The target is a cyclic nucleotide-binding domain-containing protein from Desulfovibrio: MSFTELLRQNECWRSVALTKPRLFRKGHKFYDNQPEMYFLESGRVRLMALAPDGSEKSLWYLGDGSCFNETPMFMDGDKNIPSGQGEVRFFHDCSEDCYICTFTREDVHRLGMQHPELLFNLCKSYSVKVTLLSKNAVSLCMESHLTRICKFLASRIVPGSEPLRAKRDISYRDMADLLGMHRITLYKVMRQAQERGLFSFDKNSDEIFILKPDEFYKEAHL

The starting binder is a nanobody: QVQLVESGGGLVQAGGSLRLSCAASGFTFSIGRIAWYRQAPGKEREWVAAILLSDGSTRYADSVKGRFTISRDNAKNTVYLQMNSLKPEDTAVYYCNVRAMLPDGGAEEYWGQGTQVTVSA

Modelled complex:
């Protein structure tokens, strides 16, 4: 699902970070052509896609204990993967202030040769990322806007809540970007669901009440 | 189970030297790093130096570079901080910090209780 936050995927890399984490302020951008792998000690980073027309989409969030920008560690700017005009570009940005450790390509290769467990960890976390991208691609092609909203809310259900409620941990703007729709479309679909009596929500609150749980779970395909 | 015991602190005159030790027990030094931190009264705890257990790579804070040396004795599971040319500004409680890779691929962090270093003018 496009709303996944990847936490603690790469904790073993914390144990080999030699220097203190550096502060990167909210809004700082990391481009995928940089020759460094990053480990998020604390904070929140999102993977963004930038379309040729200037539109942006968030793909996932990364939290404490996860690496990003691993690809340049294992690819030499490979000319066999052409960069054509009109291609989508990717970057990461800090959605809050972040403390980040940096590994050079030399560090990653040296440490990985000394301790293959570190490379295996990267392979495992890559497998998770590939799986999420595949599921997101299928969801965008095959699922309605309402289904995607319900799936997001289902992942945010407050355990044991009565009445059933989801707590939104990102803005509606960021939620719309994550779910692959315009913010106006998100509000329209949410209000239509509220008019049906499926949800009860207030624009100024981070809580959404699920008034028809059976219908909600059916819509989310859960 | 894991214990870190710092020793070697004390009172020394400016320009003098001290050697701090951090002895680890209940933990096997295979993958991880050991760092020294210090905290002066009324100040934030600051990172001082670190050593990577796998290959002995070291890093130092700018304020101590050239004066302090971190080293390891693999046989004793002990890390040392040799502090030379000490200044009154080095006065602090010095803490040993270990970050270690667990067998399941996780990481744990441990702190010692600290040892006082006082540098008189």
């Amino acid at each position: 699902m496009s709303f996944t936050e990847l936490l603690r995927q790469n904790e073993c890399w914390r144990s080999v970070a030699l220097t203190k984490p550096r502060l990167f302020r909210k809004g700082h951008k990391f481009y995928d052509n940089q020759p460094e792998m990053y480990f998020l000690e604390s904070g929140r980073v999102r993977l963004m896609a930038l379309a040729p027309d200037g539109s942006e989409k968030s793909l996932w969030y990364l939290g404490d204990g996860s690496c990003f920008n691993e690809t340049p560690m294992f690819m030499d700017g490979d000319k066999n993967i052409p960069s054509g005009q009109g291609e989508v570009r990717f970057f990461h940005d800090c959605s809050e202030d972040c403390y980040i450790c940096t590994f050079t390509r030399e560090d990653v290769h040296r440490l990985g040769m000394q301790h293959p467990e570190l490379l295996f960890n990267l392979c495992k976390s890559y497998s998770v990322k590939v799986t999420l991208l595949s599921k997101n691609a299928v969801s965008l092609c095959m699922e309605s806007h309402l289904t995607r909203i319900c799936k997001f809310l289902a992942s945010r259900i407050v355990p044991g809540s009565e009445p059933l409620r989801a707590k939104r941990d990102i803005s509606y703007r960021d939620m719309a970007d994550l779910l692959g729709m315009h913010r106006i479309t998100l509000y329209k679909v949410m209000r239509q669901a509220q008019e049906r009596g499926l949800f009860s929500f207030d624009k100024n609150s981070d809580e959404i009440f699920i008034l028809k749980p059976d219908e909600f779970y059916k819509e989310a395909h859960l | 189970q894991v214990q870190l015991v710092e020793s070697g602190g004390g009172l020394v005159q400016a320009g003098g030297s001290l050697r701090l030790s951090c002895a680890a027990s209940g933990f096997t030094f295979s993958i991880g790093r050991i760092a020294w931190y210090r905290q002066a009264p009324g100040k934030e705890r600051e990172w001082v130096a670190a050593i990577l257990l796998s290959d002995g790579s070291t890093r130092y804070a700018d304020s101590v570079k050239g004066r302090f040396t971190i080293s390891r004795d693999n046989a004793k599971n002990t890390v040392y901080l040799q502090m030379n040319s000490l200044k009154p500004e080095d006065t602090a409680v010095y803490y040993c910090n270990v970050r270690a890779m667990l067998p399941d691929g996780g990481a744990e962090e441990y702190w010692g209780q600290g040892t006082q270093v006082t540098v008189s003018a």

The site comprises two largely helical stretches of the target. One runs from Glu11 to Val16 and continues into a loop bearing Leu18 and Lys20, while the other spans Asp107 to Asn121. The nanobody meets them with all three CDRs and framework Trp47. Numbering is sequential along each chain rather than by an antibody scheme, and every edit is in the binder. All structures and binding outcomes here are predicted, and none has been measured.

The first mutant is Ser54Leu + Arg59Tyr + Gly105Arg. In the parent sequence, meaning the best design so far, Ser54 hydrogen-bonds to target Gln114, Arg59 rests on target Leu18 and Thr19, and Gly105 shares a backbone hydrogen bond with target Cys12. The combination is predicted to be strongly deleterious. No reliable complex emerges, and the damage cannot be assigned to any one edit.

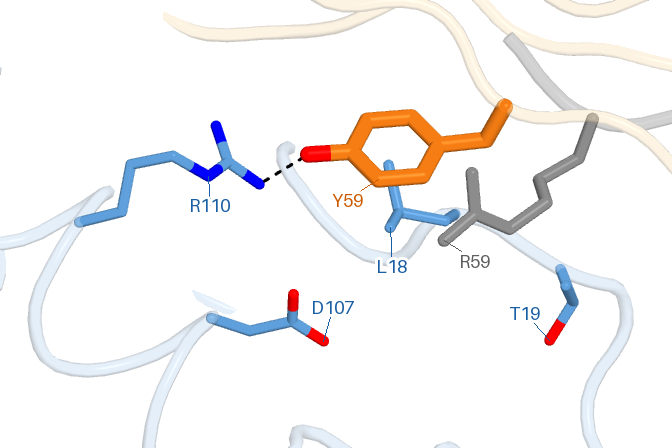
Arg59Tyr, with the old side chain in gray, the new one in orange, and target Leu18, Thr19, Asp107 and Arg110 in blue. The close-ups each come from a single predicted structure, whose polar contacts are dashed; some don't hold up in repeat predictions, and the text doesn't count them.

Leu52Phe enlarges a CDR2 side chain that lies against target Val16 and Leu18. By the model, this mutant is far less likely to bind. It has no dependable pose to inspect, though one possibility is that the rigid ring is hard to accommodate among this parent's other residues.

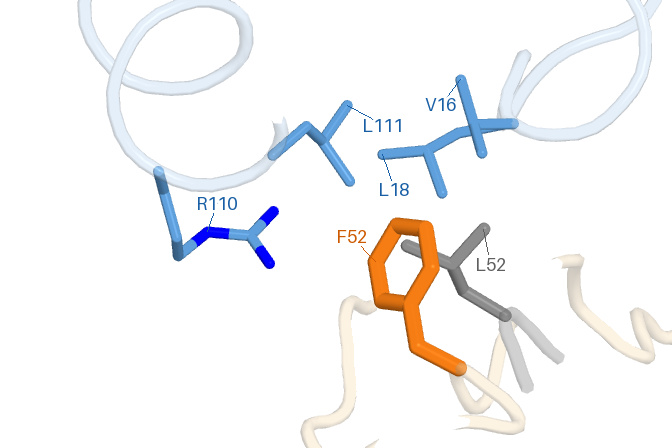
Leu52Phe beside target Val16, Leu18, Arg110 and Leu111.

Leu52Glu + Asp55Ser + Ser57Asp + Ala107Thr replaces the same leucine along with Asp55, which forms a salt bridge with target Arg110 and a hydrogen bond with Gln114. Ser57 and Ala107 only graze the target. The set is predicted to be neutral, and the parent sequence stays. Ser55 loses both bonds, but Asp57 takes over the bridge to Arg110, at the price of lying near the target's like-charged Asp107. Glu52 contacts target Leu18 and Leu111, and Thr107 hydrogen-bonds to the backbone of target Glu11. Gains and losses plausibly cancel.

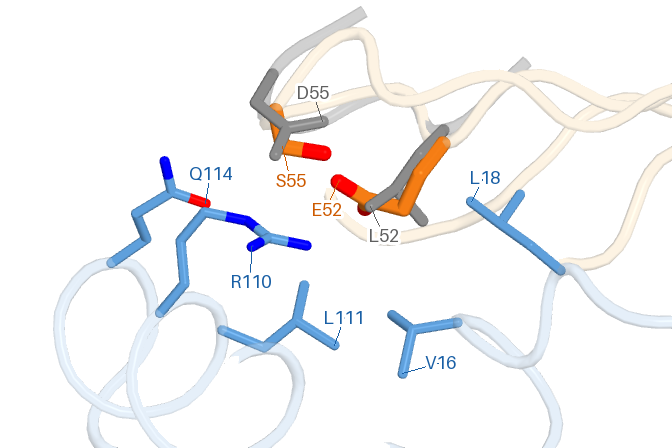
Leu52Glu and Asp55Ser with target Val16, Leu18, Arg110, Leu111 and Gln114.

Asp55Ser alone changes only the partner of target Arg110 and Gln114. The model makes this mutant less likely to bind. Serine hardly reaches either residue, which suggests that the carboxylate's bonds matter and that other edits, perhaps Ser57Asp, compensate in the preceding mutant.

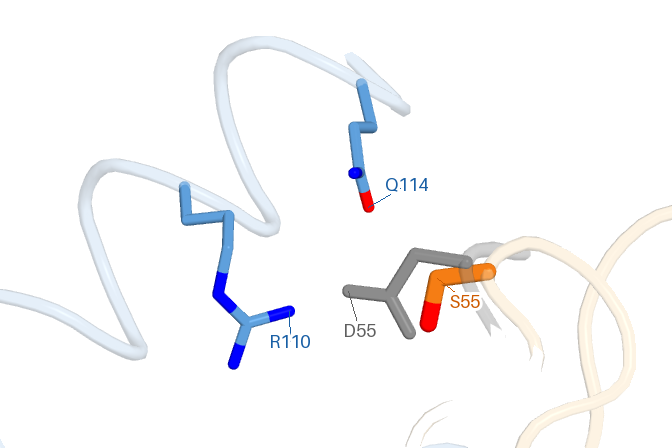
Asp55Ser facing target Arg110 and Gln114.

Ile51Val + Ser54Asp + Gly105Arg alters an isoleucine that brushes target Leu18, the serine beside target Gln114 and His115, and the glycine bonded to target Cys12. The predicted effect is severely deleterious. Without a credible pose, contacts cannot explain it. Gly105Arg, shared with the first mutant, is a suspect, but neither mutant isolates it.

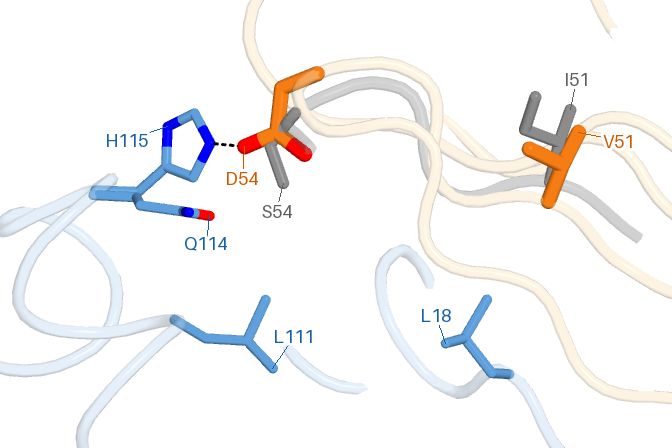
Ser54Asp and Ile51Val near target Leu18, Leu111, Gln114 and His115.

Gly105Tyr places a large side chain at a CDR3 position that holds target Cys12 through its backbone alone. This edit is predicted to be beneficial and enters the parent sequence. The backbone hydrogen bond survives, and the tyrosine settles against target Cys12, Glu117, Phe120 and Asn121. The likely gain is buried surface, since one ring now spans both stretches of the site.

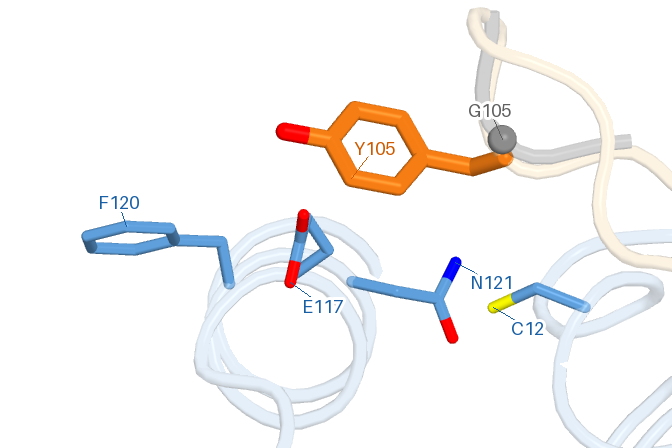
Gly105Tyr among target Cys12, Glu117, Phe120 and Asn121.

Next is Arg33Thr + Leu52Asn + Ser57Thr + Ala100Arg. Arg33 in CDR1 pairs backbone to backbone with target Ser15, Leu52 covers target Val16 and Leu18, and the other two make only marginal contact. The mutant is less likely to bind, by the model, and is set aside. Thr33 adds a hydrogen bond to the Ser15 backbone and Thr57 meets Leu18, but Asn52 loses Val16 and binder Ser54 loses its bond to target Gln114. A polar amide on a hydrophobic patch may cost more than the additions return.

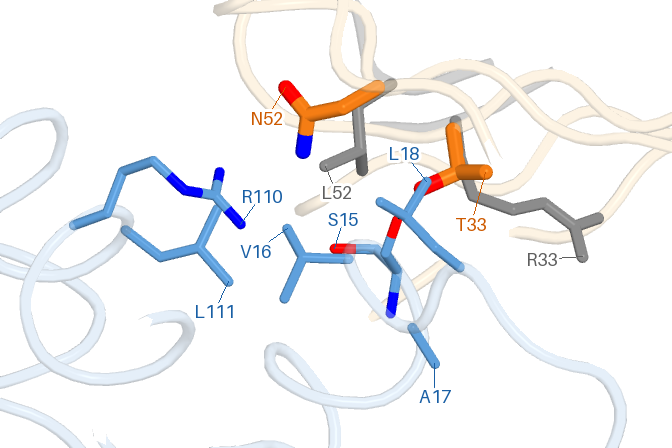
Arg33Thr and Leu52Asn with target Ser15 through Leu18, Arg110 and Leu111.

Arg33Thr + Arg99Phe + Ala100Thr revisits two positions next to target Ser15 and also changes Arg99 in CDR3. That arginine lies on target Arg14 and Ser15 and forms a salt bridge with target Glu41, while its charge sits close to that of Arg14. The prediction is beneficial, and all three edits are carried forward. Phe99 keeps the packing and gives up both the bridge and the repulsion. Thr33 again makes its extra hydrogen bond, and binder Met101 now reaches target Leu118. Relief of the charge conflict is a reasonable explanation, although the edits' contributions cannot be separated.

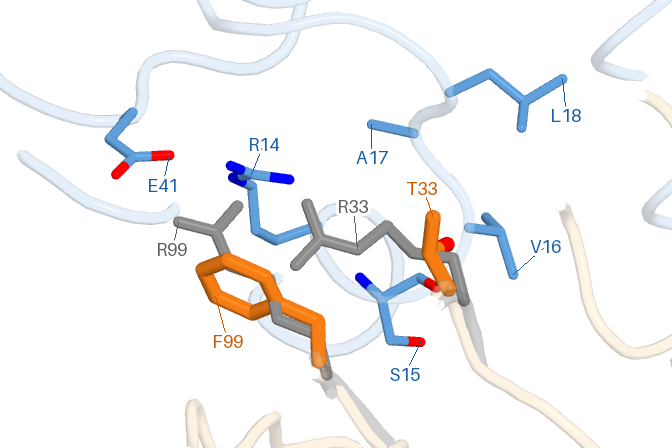
Arg99Phe and Arg33Thr with target Arg14 through Leu18 and Glu41.

Thr33Phe exchanges the new threonine, hydrogen-bonded to the backbone of target Ser15, for an aromatic residue. Binding becomes much less likely in the model, which finds no convincing complex. Phenylalanine has no hydroxyl to offer, and its ring may crowd a space that accepts a small threonine or a flexible arginine.

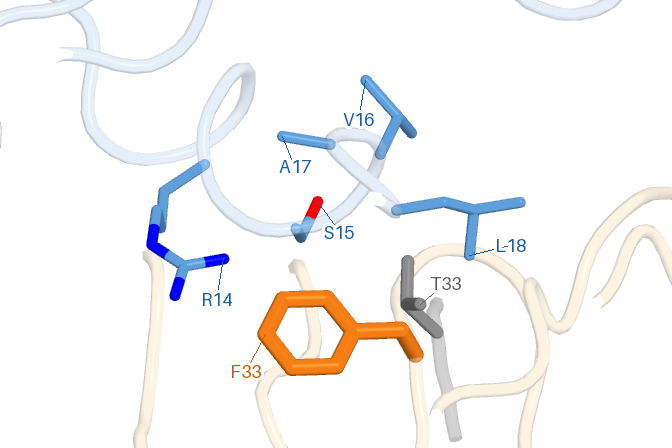
Thr33Phe alongside target Arg14 through Leu18.

Met101Asp changes the CDR3 residue nestled against target Cys12, Glu117 and Leu118. It is predicted to be highly deleterious, and no trustworthy pose remains. A short carboxylate probably forfeits methionine's nonpolar packing while bringing negative charge toward Glu117.

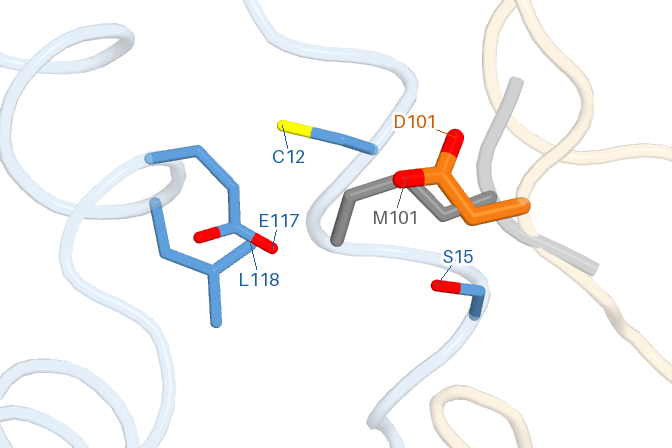
Met101Asp with target Cys12, Ser15, Glu117 and Leu118.

Asp55Gln + Phe99Leu + Tyr105Lys replaces the salt-bridge partner of target Arg110, the ring on target Arg14 and Ser15, and the ring between target Cys12 and Asn121. By the model, the mutant is far less likely to bind. Its placement is uncertain, but losing a charge pair and two aromatic surfaces together is a plausible cause.

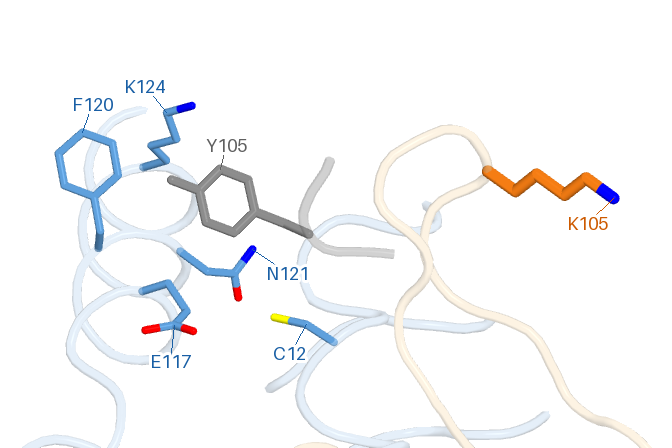
Tyr105Lys laid onto the parent's pose, with target Cys12, Glu117, Phe120, Asn121 and Lys124.

Leu52His puts an imidazole where leucine contacts target Val16 and Leu18. A strongly deleterious effect is predicted. Yet His52 retains both contacts, adds target Leu111 and hydrogen-bonds to the Val16 backbone. Elsewhere, binder Ala107 gains target Glu11 and Met101 loses target Leu118. These contacts do not account for so large a drop, which might reflect the cost of stripping water from a polar ring.

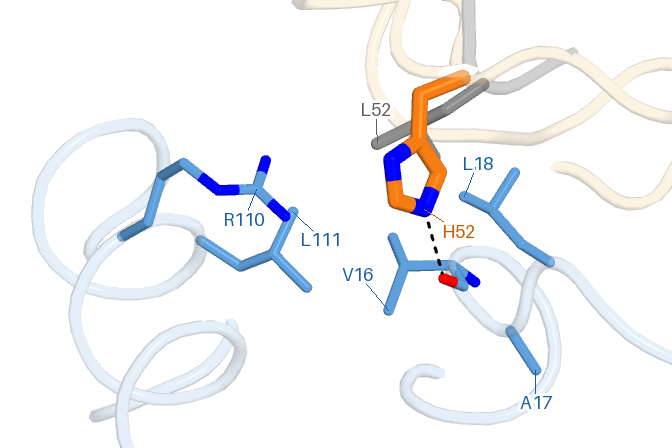
Leu52His beside target Val16, Ala17, Leu18, Arg110 and Leu111.

In Ser54Thr + Ser57Tyr + Phe99Asp + Ala107Arg, the outgoing Ser54 hydrogen-bonds to target His115 and Phe99 lies on target Arg14 and Ser15, while Ser57 and Ala107 sit at the fringe. The model rates binding as much less likely and cannot settle on a complex. Asp99 might in principle pair with target Arg14, and Arg107 with target Glu11, but opposite charges are mixed on this surface and either could also be repelled. The responsible edit is unknown.

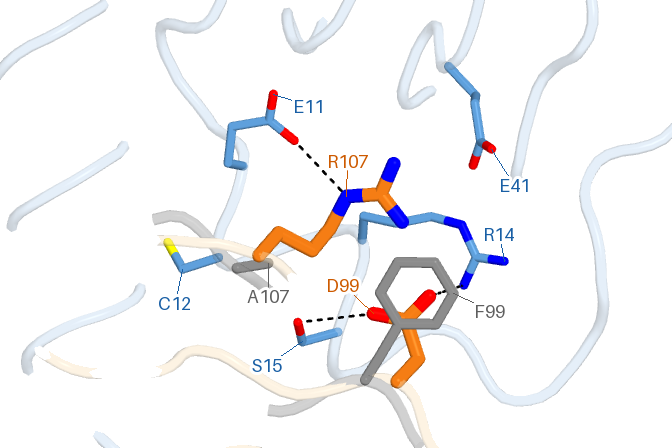
Ala107Arg and Phe99Asp with target Glu11, Cys12, Arg14, Ser15 and Glu41.

Leu52Ile + Phe99His + Tyr105Leu moves the branch point of the side chain on target Val16 and Leu18, and replaces the rings against target Arg14 and Cys12. Together the edits are predicted to be severely deleterious. No reliable geometry is available, though the loss of Phe99 and Tyr105, as in the mutant carrying Tyr105Lys, may contribute.

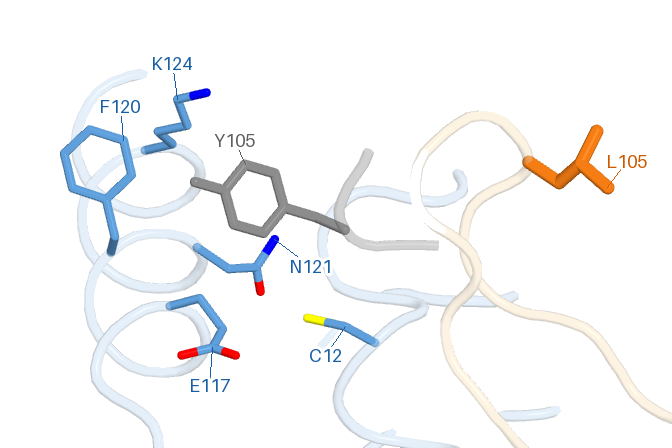
Tyr105Leu laid onto the parent's pose, with target Cys12, Glu117, Phe120, Asn121 and Lys124.

Gly32Ala + Leu52Phe + Ala107Ser + Glu108Ala combines a change to the leucine on target Val16 and Leu18 with three peripheral ones. Gly32 and Ala107 skim target Ser15, and Glu108 has no lasting contact. This mutant is more likely to bind, by the model, and becomes the parent sequence. Phe52 keeps Val16 and trades Leu18 for target Leu111 and His115. Ser107 touches target Glu11 and hydrogen-bonds to Ser15, as do the backbones of binder Thr100 and Met101, although Met101 loses target Leu118. Since Leu52Phe alone is predicted to be strongly deleterious in the starting nanobody, its effect evidently depends on context. The accompanying edits, the inherited ones or both may let the loops seat the ring.

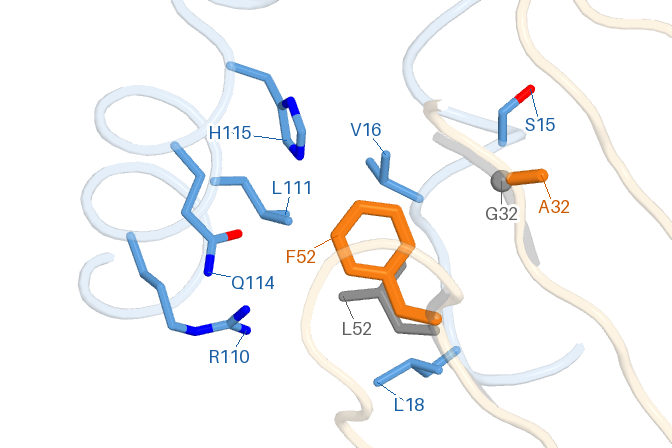
Leu52Phe and Gly32Ala with target residues including Ser15, Val16, Leu18, Leu111 and His115.

The best design overall carries Gly32Ala + Arg33Thr + Leu52Phe + Arg99Phe + Ala100Thr + Gly105Tyr + Ala107Ser + Glu108Ala. Its interface is confidently predicted, and by the model it is far more likely to bind than the starting nanobody.

Its sequence is: QVQLVESGGGLVQAGGSLRLSCAASGFTFSIATIAWYRQAPGKEREWVAAIFLSDGSTRYADSVKGRFTISRDNAKNTVYLQMNSLKPEDTAVYYCNVFTMLPDYGSAEYWGQGTQVTVSA

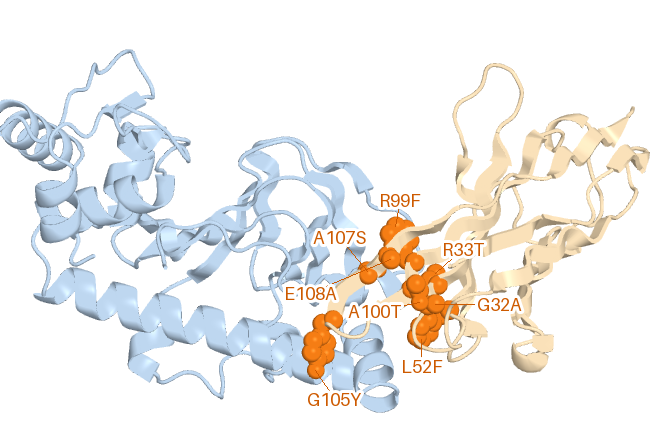
The whole final complex, with the target in pale blue, the binder in pale orange and the side chains that differ from the start as orange spheres.

Against this target, the predictions favor a CDR3 with broad, uncharged side chains: Phe99 over target Arg14 and Ser15, Met101 against target Cys12 and Glu117, and Tyr105 reaching from Cys12 to Asn121. Tyrosine at 105 is the only gain traced to a single edit. They also favor hydrogen bonds around target Ser15, supplied by small hydroxyl residues at binder positions 33 and 107 and by the CDR3 backbone. In CDR2 they favor a carboxylate for target Arg110, as Asp55 provides, and a hydrophobic residue at 52 against target Val16, either leucine or, in a suitable background, phenylalanine. They argue against phenylalanine at 33, histidine at 52, aspartate at 101 and uncompensated loss of Asp55. Positive charge at 105 also looks unfavorable, though that evidence comes only from combined edits.